Shaping a minibinder for an ASCH domain protein

The site posed a mixed chemical problem: a binder had to cover exposed hydrophobic side chains, many of them leucines, while also accommodating the glutamates and aspartates around them. The target was an ASCH domain-containing protein from Bacteroidota, and the binder was a helical miniprotein of 92 residues.

Target sequence: MGKIQSSIKQLWNAFINDHPEYRDKNIPPSFYFCDNEKDANTCAHLVLKRIKQATATSLWWFETHKESLPEINDLNIVTDWDGNAVAVIKTTQIDLVLFNQVTLEFAKIEGEGDGSLAYWKKVHRAFYTREMQNSPDSFDEEMLIVCEQFITLYP

Starting binder: SPEQERLQAEFRDFMERLHGSSLNAEEKRRVQYHYLYEASKEIRAELRERVARAEASGSQGDFEAAEALRQELLEFLTDKIAEAKVLLDENR

Folding the sequences together gives this model.
Amino acid sequence: MGKIQSSIKQLWNAFINDHPEYRDKNIPPSFYFCDNEKDANTCAHLVLKRIKQATATSLWWFETHKESLPEINDLNIVTDWDGNAVAVIKTTQIDLVLFNQVTLEFAKIEGEGDGSLAYWKKVHRAFYTREMQNSPDSFDEEMLIVCEQFITLYP
Amino acid sequence: SPEQERLQAEFRDFMERLHGSSLNAEEKRRVQYHYLYEASKEIRAELRERVARAEASGSQGDFEAAEALRQELLEFLTDKIAEAKVLLDENR
């Protein structure tokens, strides 16, 4: 019951002890990547290792769910699938990009799989397709993607 | 093309109004992204219609019309995303 909330608070308190410039900030939002346990846990581990330094969310998602866009310097806590706190990240760059114009450079910064653009497109086509499957909208190669880059601040 | 010219004029008018507004940088980016989302959605709906027509007819002309619109969409959005990023970077 309190273990997940405790892990988030513990990570944040350890972080602000190391980075006292953030001591007056509220605990930031937490989230896990992807839509399944295996991928969420893999992505969290890659973030901890500073291998995954980007994420790509469809603009459709933000428009459909009325969620706030990421902003440069936003802090977030990455969790595993079960909500256990893994890392503190800070957003450093945000770009709006057409899906079919995502670059190899970005795919390497996102750091998933073999880092290739072909792998990146394969997994993201599948992900966005699943995301939209119960809506009137569907994936296409020309859809807009919010490409966010971040750095891992802690641990 | 006349469609591309219309889209460019509408985007330019939108950007002028956005630039002159009292919105902060975060708010301007949200409004700009919303505009680009809606513009993209409109053009992609037209593209889907042209693809459906081409598939039904089997006509090379219809496939070429669909591909021409795809290239216009790509060019328009790519250019306008780049223009908007430069403007926002200069302001914030």

At the start, binder helix 2 lay across the target's Leu59, Trp60, Leu69, Leu96, Leu144 and Val146 and reached its acidic Glu63, Glu71 and Asp140. Helix 3 met the target around Asp95, Leu96, Gln101 and Glu142.

All structures and effects on binding were computed with a model, not measured. Each step altered the template, meaning the best design so far, and was compared with it.

1. We began with T78K in helix 3, where the binder's threonine had hydrogen-bonded to target Gln101. The change was predicted to be very harmful. The model could no longer place the binder reliably, so there were no new contacts to read. Perhaps a long lysine did not fit where a short polar side chain had.

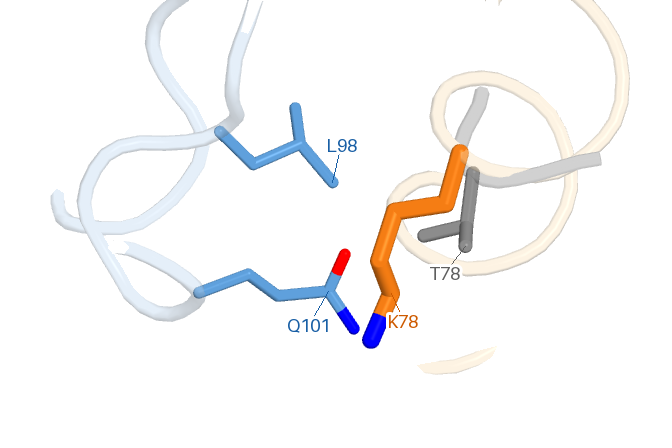
T78K laid onto the template's pose near target Leu98 and Gln101, with the old side chain gray, the new one orange and target residues blue. In every panel, a dashed line is a polar contact in that particular model; the text follows the consensus of the predictions, so the two can differ.

2. Next came E26K and V31E in helix 2. Binder Glu26 had rested against target Glu71, acid beside acid, while Val31 had no lasting contact. Predicted affinity increased, and both changes entered the template. Lys26 still lay against Glu71, without a salt bridge, and Glu31 stayed clear of the target. Relief of charge repulsion was the likely reason, although neither change was tested alone.

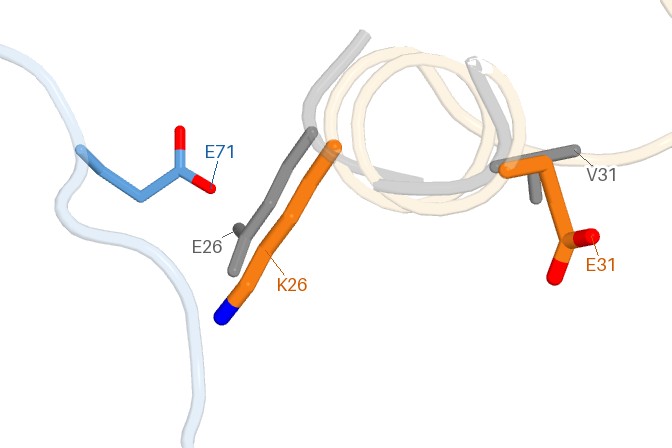
E26K and V31E, shown with target Glu71.

3. This step paired R29Q with H34K. Binder Arg29 had touched target Leu69, hydrogen-bonded to the Pro70 backbone and formed a salt bridge with Glu71; binder His34 had hydrogen-bonded to target Glu63. The pair scored far below the template. Gln29 made no lasting contact, and Lys34 touched Glu63 without the hydrogen bond. New salt bridges elsewhere apparently could not compensate, but the blame could not be divided between the changes.

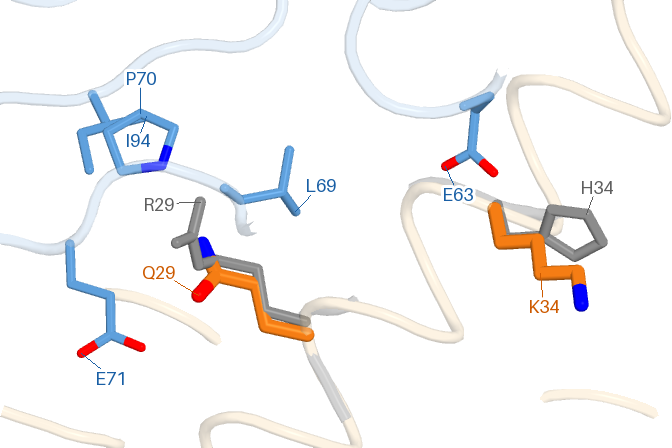
R29Q and H34K, with target Glu63, Leu69, Pro70, Glu71 and Ile94.

4. R29H replaced the same arginine, the partner of target Leu69, Pro70 and Glu71. It was predicted to improve binding and was carried forward. His29 nestled against Leu69 and Glu71 and hydrogen-bonded to the latter, while binder Lys85 gained a hydrogen bond to the target's Ile94 backbone. A compact polar ring probably suited this boundary between a leucine and an acid.

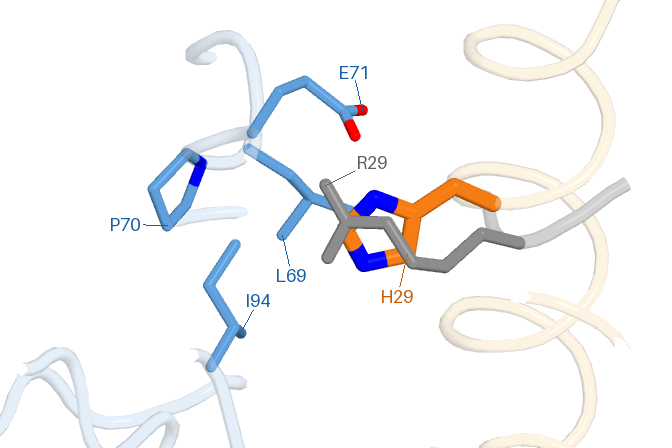
R29H, with target Leu69, Pro70, Glu71 and Ile94.

5. Y37R exchanged a helix 2 tyrosine that had covered target Leu59, Trp60 and Glu63. Predicted affinity decreased sharply, and no dependable binding pose emerged. A positive charge might have complemented Glu63, but the leucine and tryptophan presumably needed the broad face of the ring.

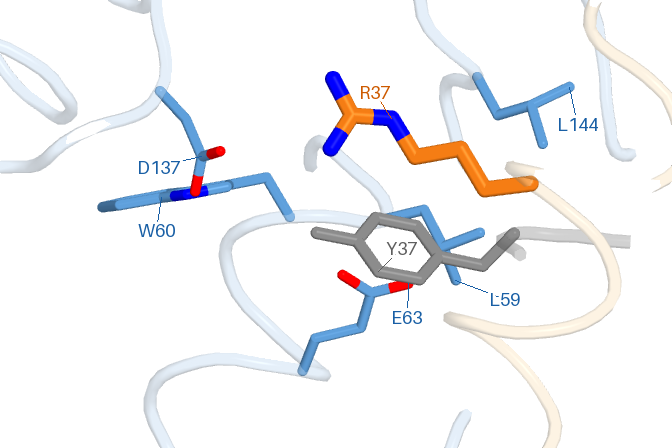
Y37R, with target Leu59, Trp60, Glu63, Asp137 and Leu144.

6. Y33L and L74E arrived together. In the template, Tyr33 sat among target Leu59, Leu69, Leu96 and Val146, and Leu74 of helix 3 touched target Glu142. The combination was predicted to impair binding severely. Leu33 only grazed the leucines; Glu74 reached target Leu98 and hydrogen-bonded to Asn100, but brought its charge close to Glu142. Poorer hydrophobic packing, repulsion or both could have been responsible.

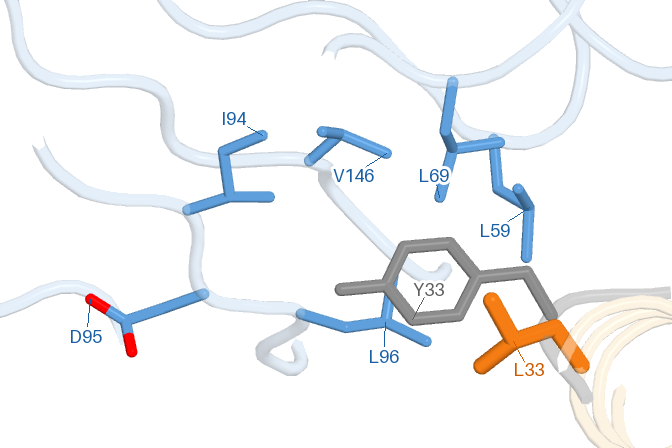
Y33L, with target Leu59, Leu69, Ile94, Asp95, Leu96 and Val146.

7. S22G altered a binder loop serine that had no regular partner on the target. The variant scored far below the template. Gly22 made no contact either, yet binder His29 lost its hold on Leu69 and its hydrogen bond to Glu71. Glycine may have loosened the loop leading into helix 2.

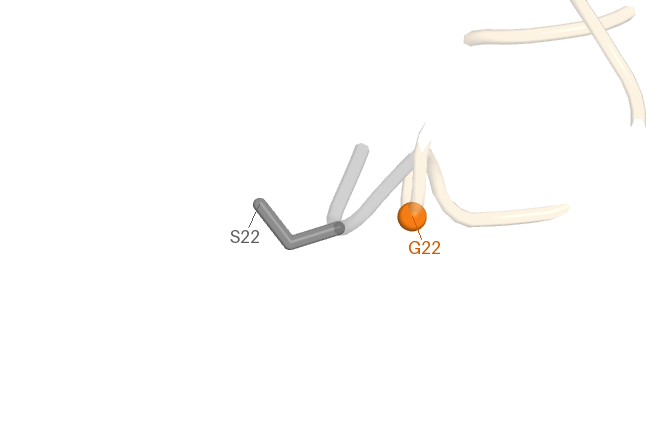
S22G, with no target residue close enough to draw.

8. A25Y put a large ring in place of a helix 2 alanine that had not engaged the target. This was predicted to be very harmful. Tyr25 found no lasting partner, and the binder shifted, bringing helix 1 onto the target while Lys26 and His29 left target Glu71. The contacts did not reveal why it moved.

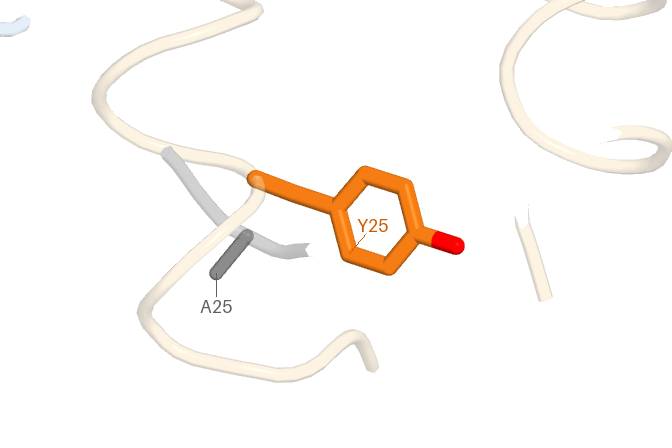
A25Y, with the old binder laid onto the new pose and no target residue close enough to draw.

9. Q32A shortened a helix 2 glutamine, also without a consistent target contact. A large decrease in predicted affinity followed. Ala32 remained off the target, but binder His29 parted from Glu71, and binder Tyr33 from Val146. The effect seemed indirect, and its cause was unclear.

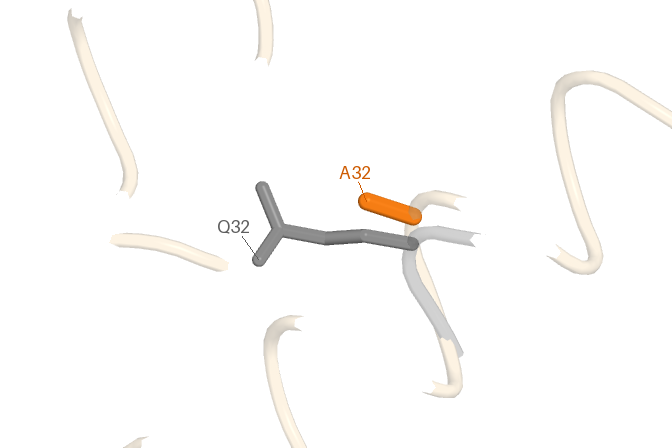
Q32A, with no target residue within drawing range.

10. I81V trimmed a helix 3 isoleucine that had leaned on target Leu96. The change was predicted to impair binding greatly. Val81 merely brushed target Ile94 and Leu96, and the hydrogen bond from binder His29 disappeared. Valine was probably too short to keep this hydrophobic contact snug, and contacts gained elsewhere did not make up for it.

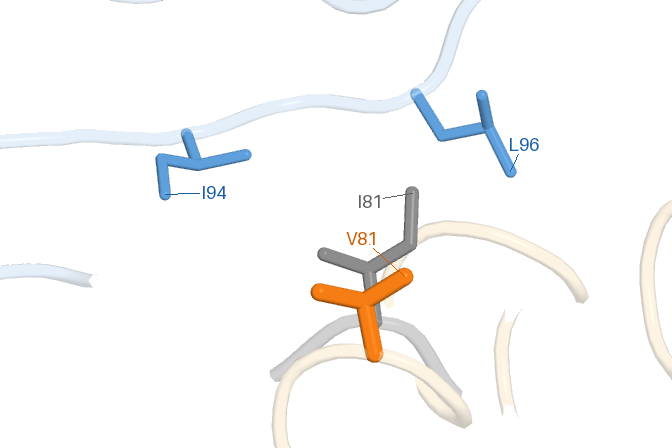
I81V near target Ile94 and Leu96, with the old binder laid onto the new pose.

11. K26H replaced the binder lysine lying against target Glu71. Predicted affinity fell steeply, and the model settled on no trustworthy pose. Histidine is shorter than lysine and mostly neutral, so it may have complemented the acid less well. Charge alone was not the explanation, however, since the starting design had docked with glutamate here.

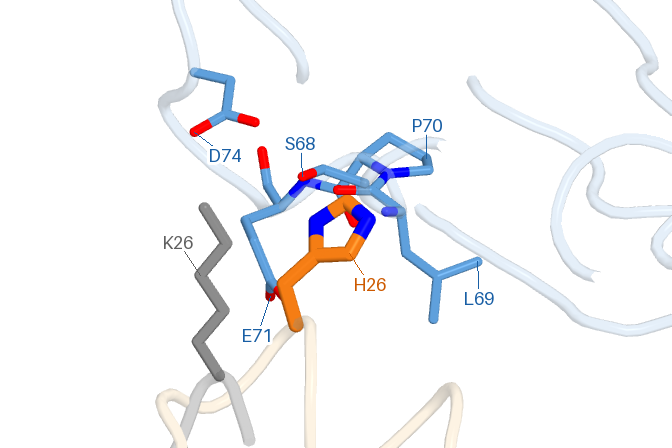
K26H laid onto the template's pose, with target Ser68, Leu69, Pro70, Glu71 and Asp74.

12. D13E and L74V changed a helix 1 aspartate with no lasting contact and the binder leucine beside target Glu142. Together they scored below the template. Glu13 stayed off the target, and Val74 touched both Leu98 and Glu142, but binder His29 lost its contacts. That loss may have outweighed the gains; neither change was isolated.

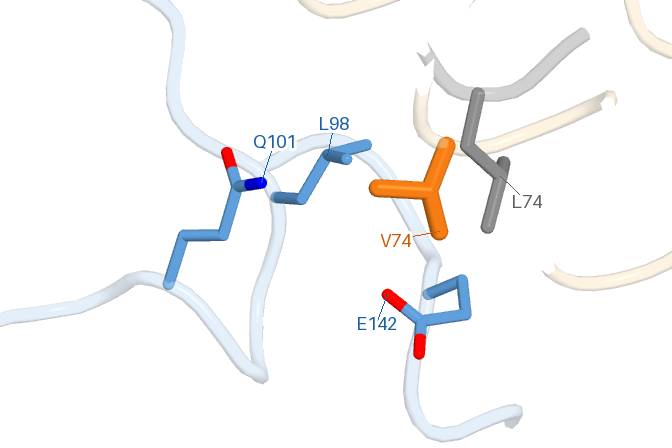
L74V, with target Leu98, Gln101 and Glu142.

13. L74V returned, now with E16A. Binder Glu16 had no regular target partner, while Leu74 had touched target Glu142. This pair was predicted to be harmful. Ala16 made no contact, Val74 met target Leu98 instead of Glu142, and binder Leu36 and Ser40 lost their packing. Valine was common to both pairs, which cast suspicion on it without proving it responsible.

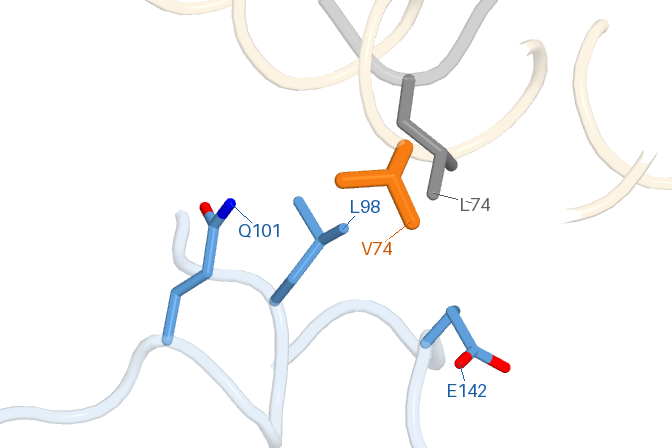
L74V in this variant, with target Leu98, Gln101 and Glu142.

14. H34D replaced the binder histidine that had lain against target Glu63 and hydrogen-bonded to it. The variant scored far below the template and could not be docked with confidence. Most likely, aspartate both removed a hydrogen-bond donor and set one negative charge against another.

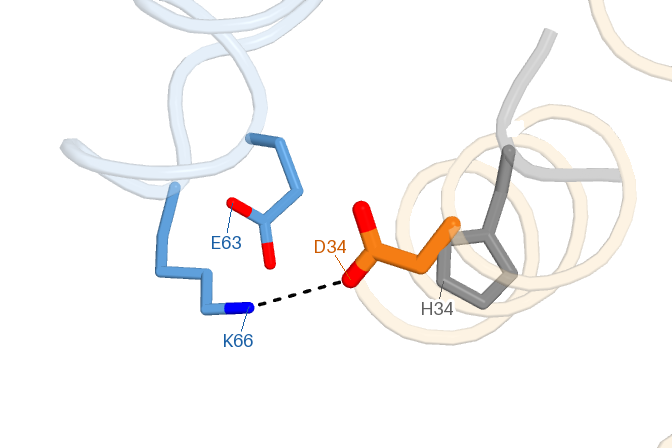
H34D, with target Glu63 and Lys66.

15. L7F and A25Y placed aromatic rings at binder positions in helices 1 and 2, neither of which had held a target contact. The pair was predicted to impair binding severely. Phe7 met target Leu96, and Tyr25 hydrogen-bonded to target Glu67 and the Ser68 backbone, but the binder shifted and His29 lost its partners. As with A25Y alone, the new contacts seemed a poor trade for the template's arrangement.

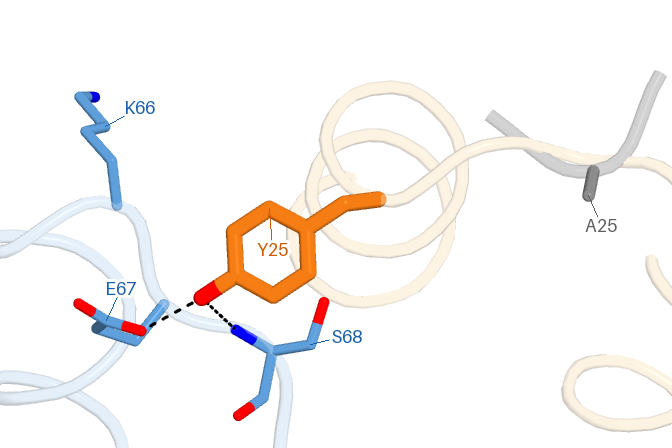
A25Y near target Lys66, Glu67 and Ser68, with the old binder laid onto the new pose.

The best design was therefore the template from step 4, carrying E26K, R29H and V31E. It scored far above the starting binder, and its interface was predicted with confidence.

Final binder: SPEQERLQAEFRDFMERLHGSSLNAKEKHREQYHYLYEASKEIRAELRERVARAEASGSQGDFEAAEALRQELLEFLTDKIAEAKVLLDENR

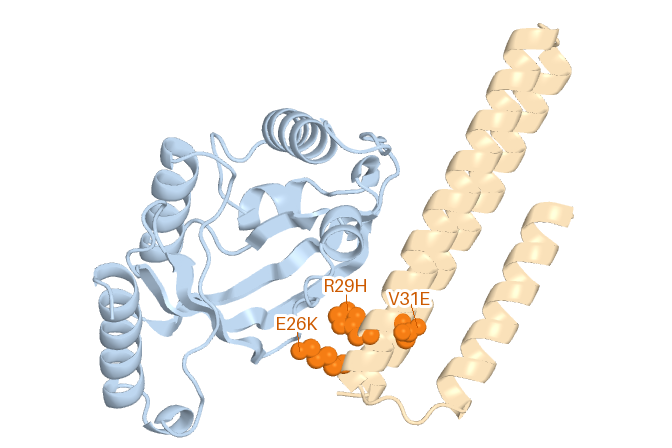
The final complex, with the target pale blue, the binder pale orange and the side chains that differ from the start as orange spheres.

So what did this target want? At the hydrophobic center, the predictions favored large side chains: binder Tyr33 among the target's leucines and Val146, Tyr37 over Leu59 and Trp60, and Ile81 against Leu96. At the acidic rim, they favored binder His29 and His34 as hydrogen-bond partners for Glu71 and Glu63, with Lys26 also beside Glu71. Binder Arg44, Arg70 and Lys85 kept salt bridges to target Asp140, Glu142 and Asp95, respectively, though no step changed those positions.

The predictions argued against shrinking the central side chains, replacing Tyr37 with arginine, or facing the target's acids with more acid. They also disfavored glycine at binder position 22, tyrosine at 25 and alanine at 32, so lacking a target contact did not make a residue safe to change. Extra salt bridges were no guarantee of improvement: the model preferred close hydrophobic packing with well-fitted polar partners around it.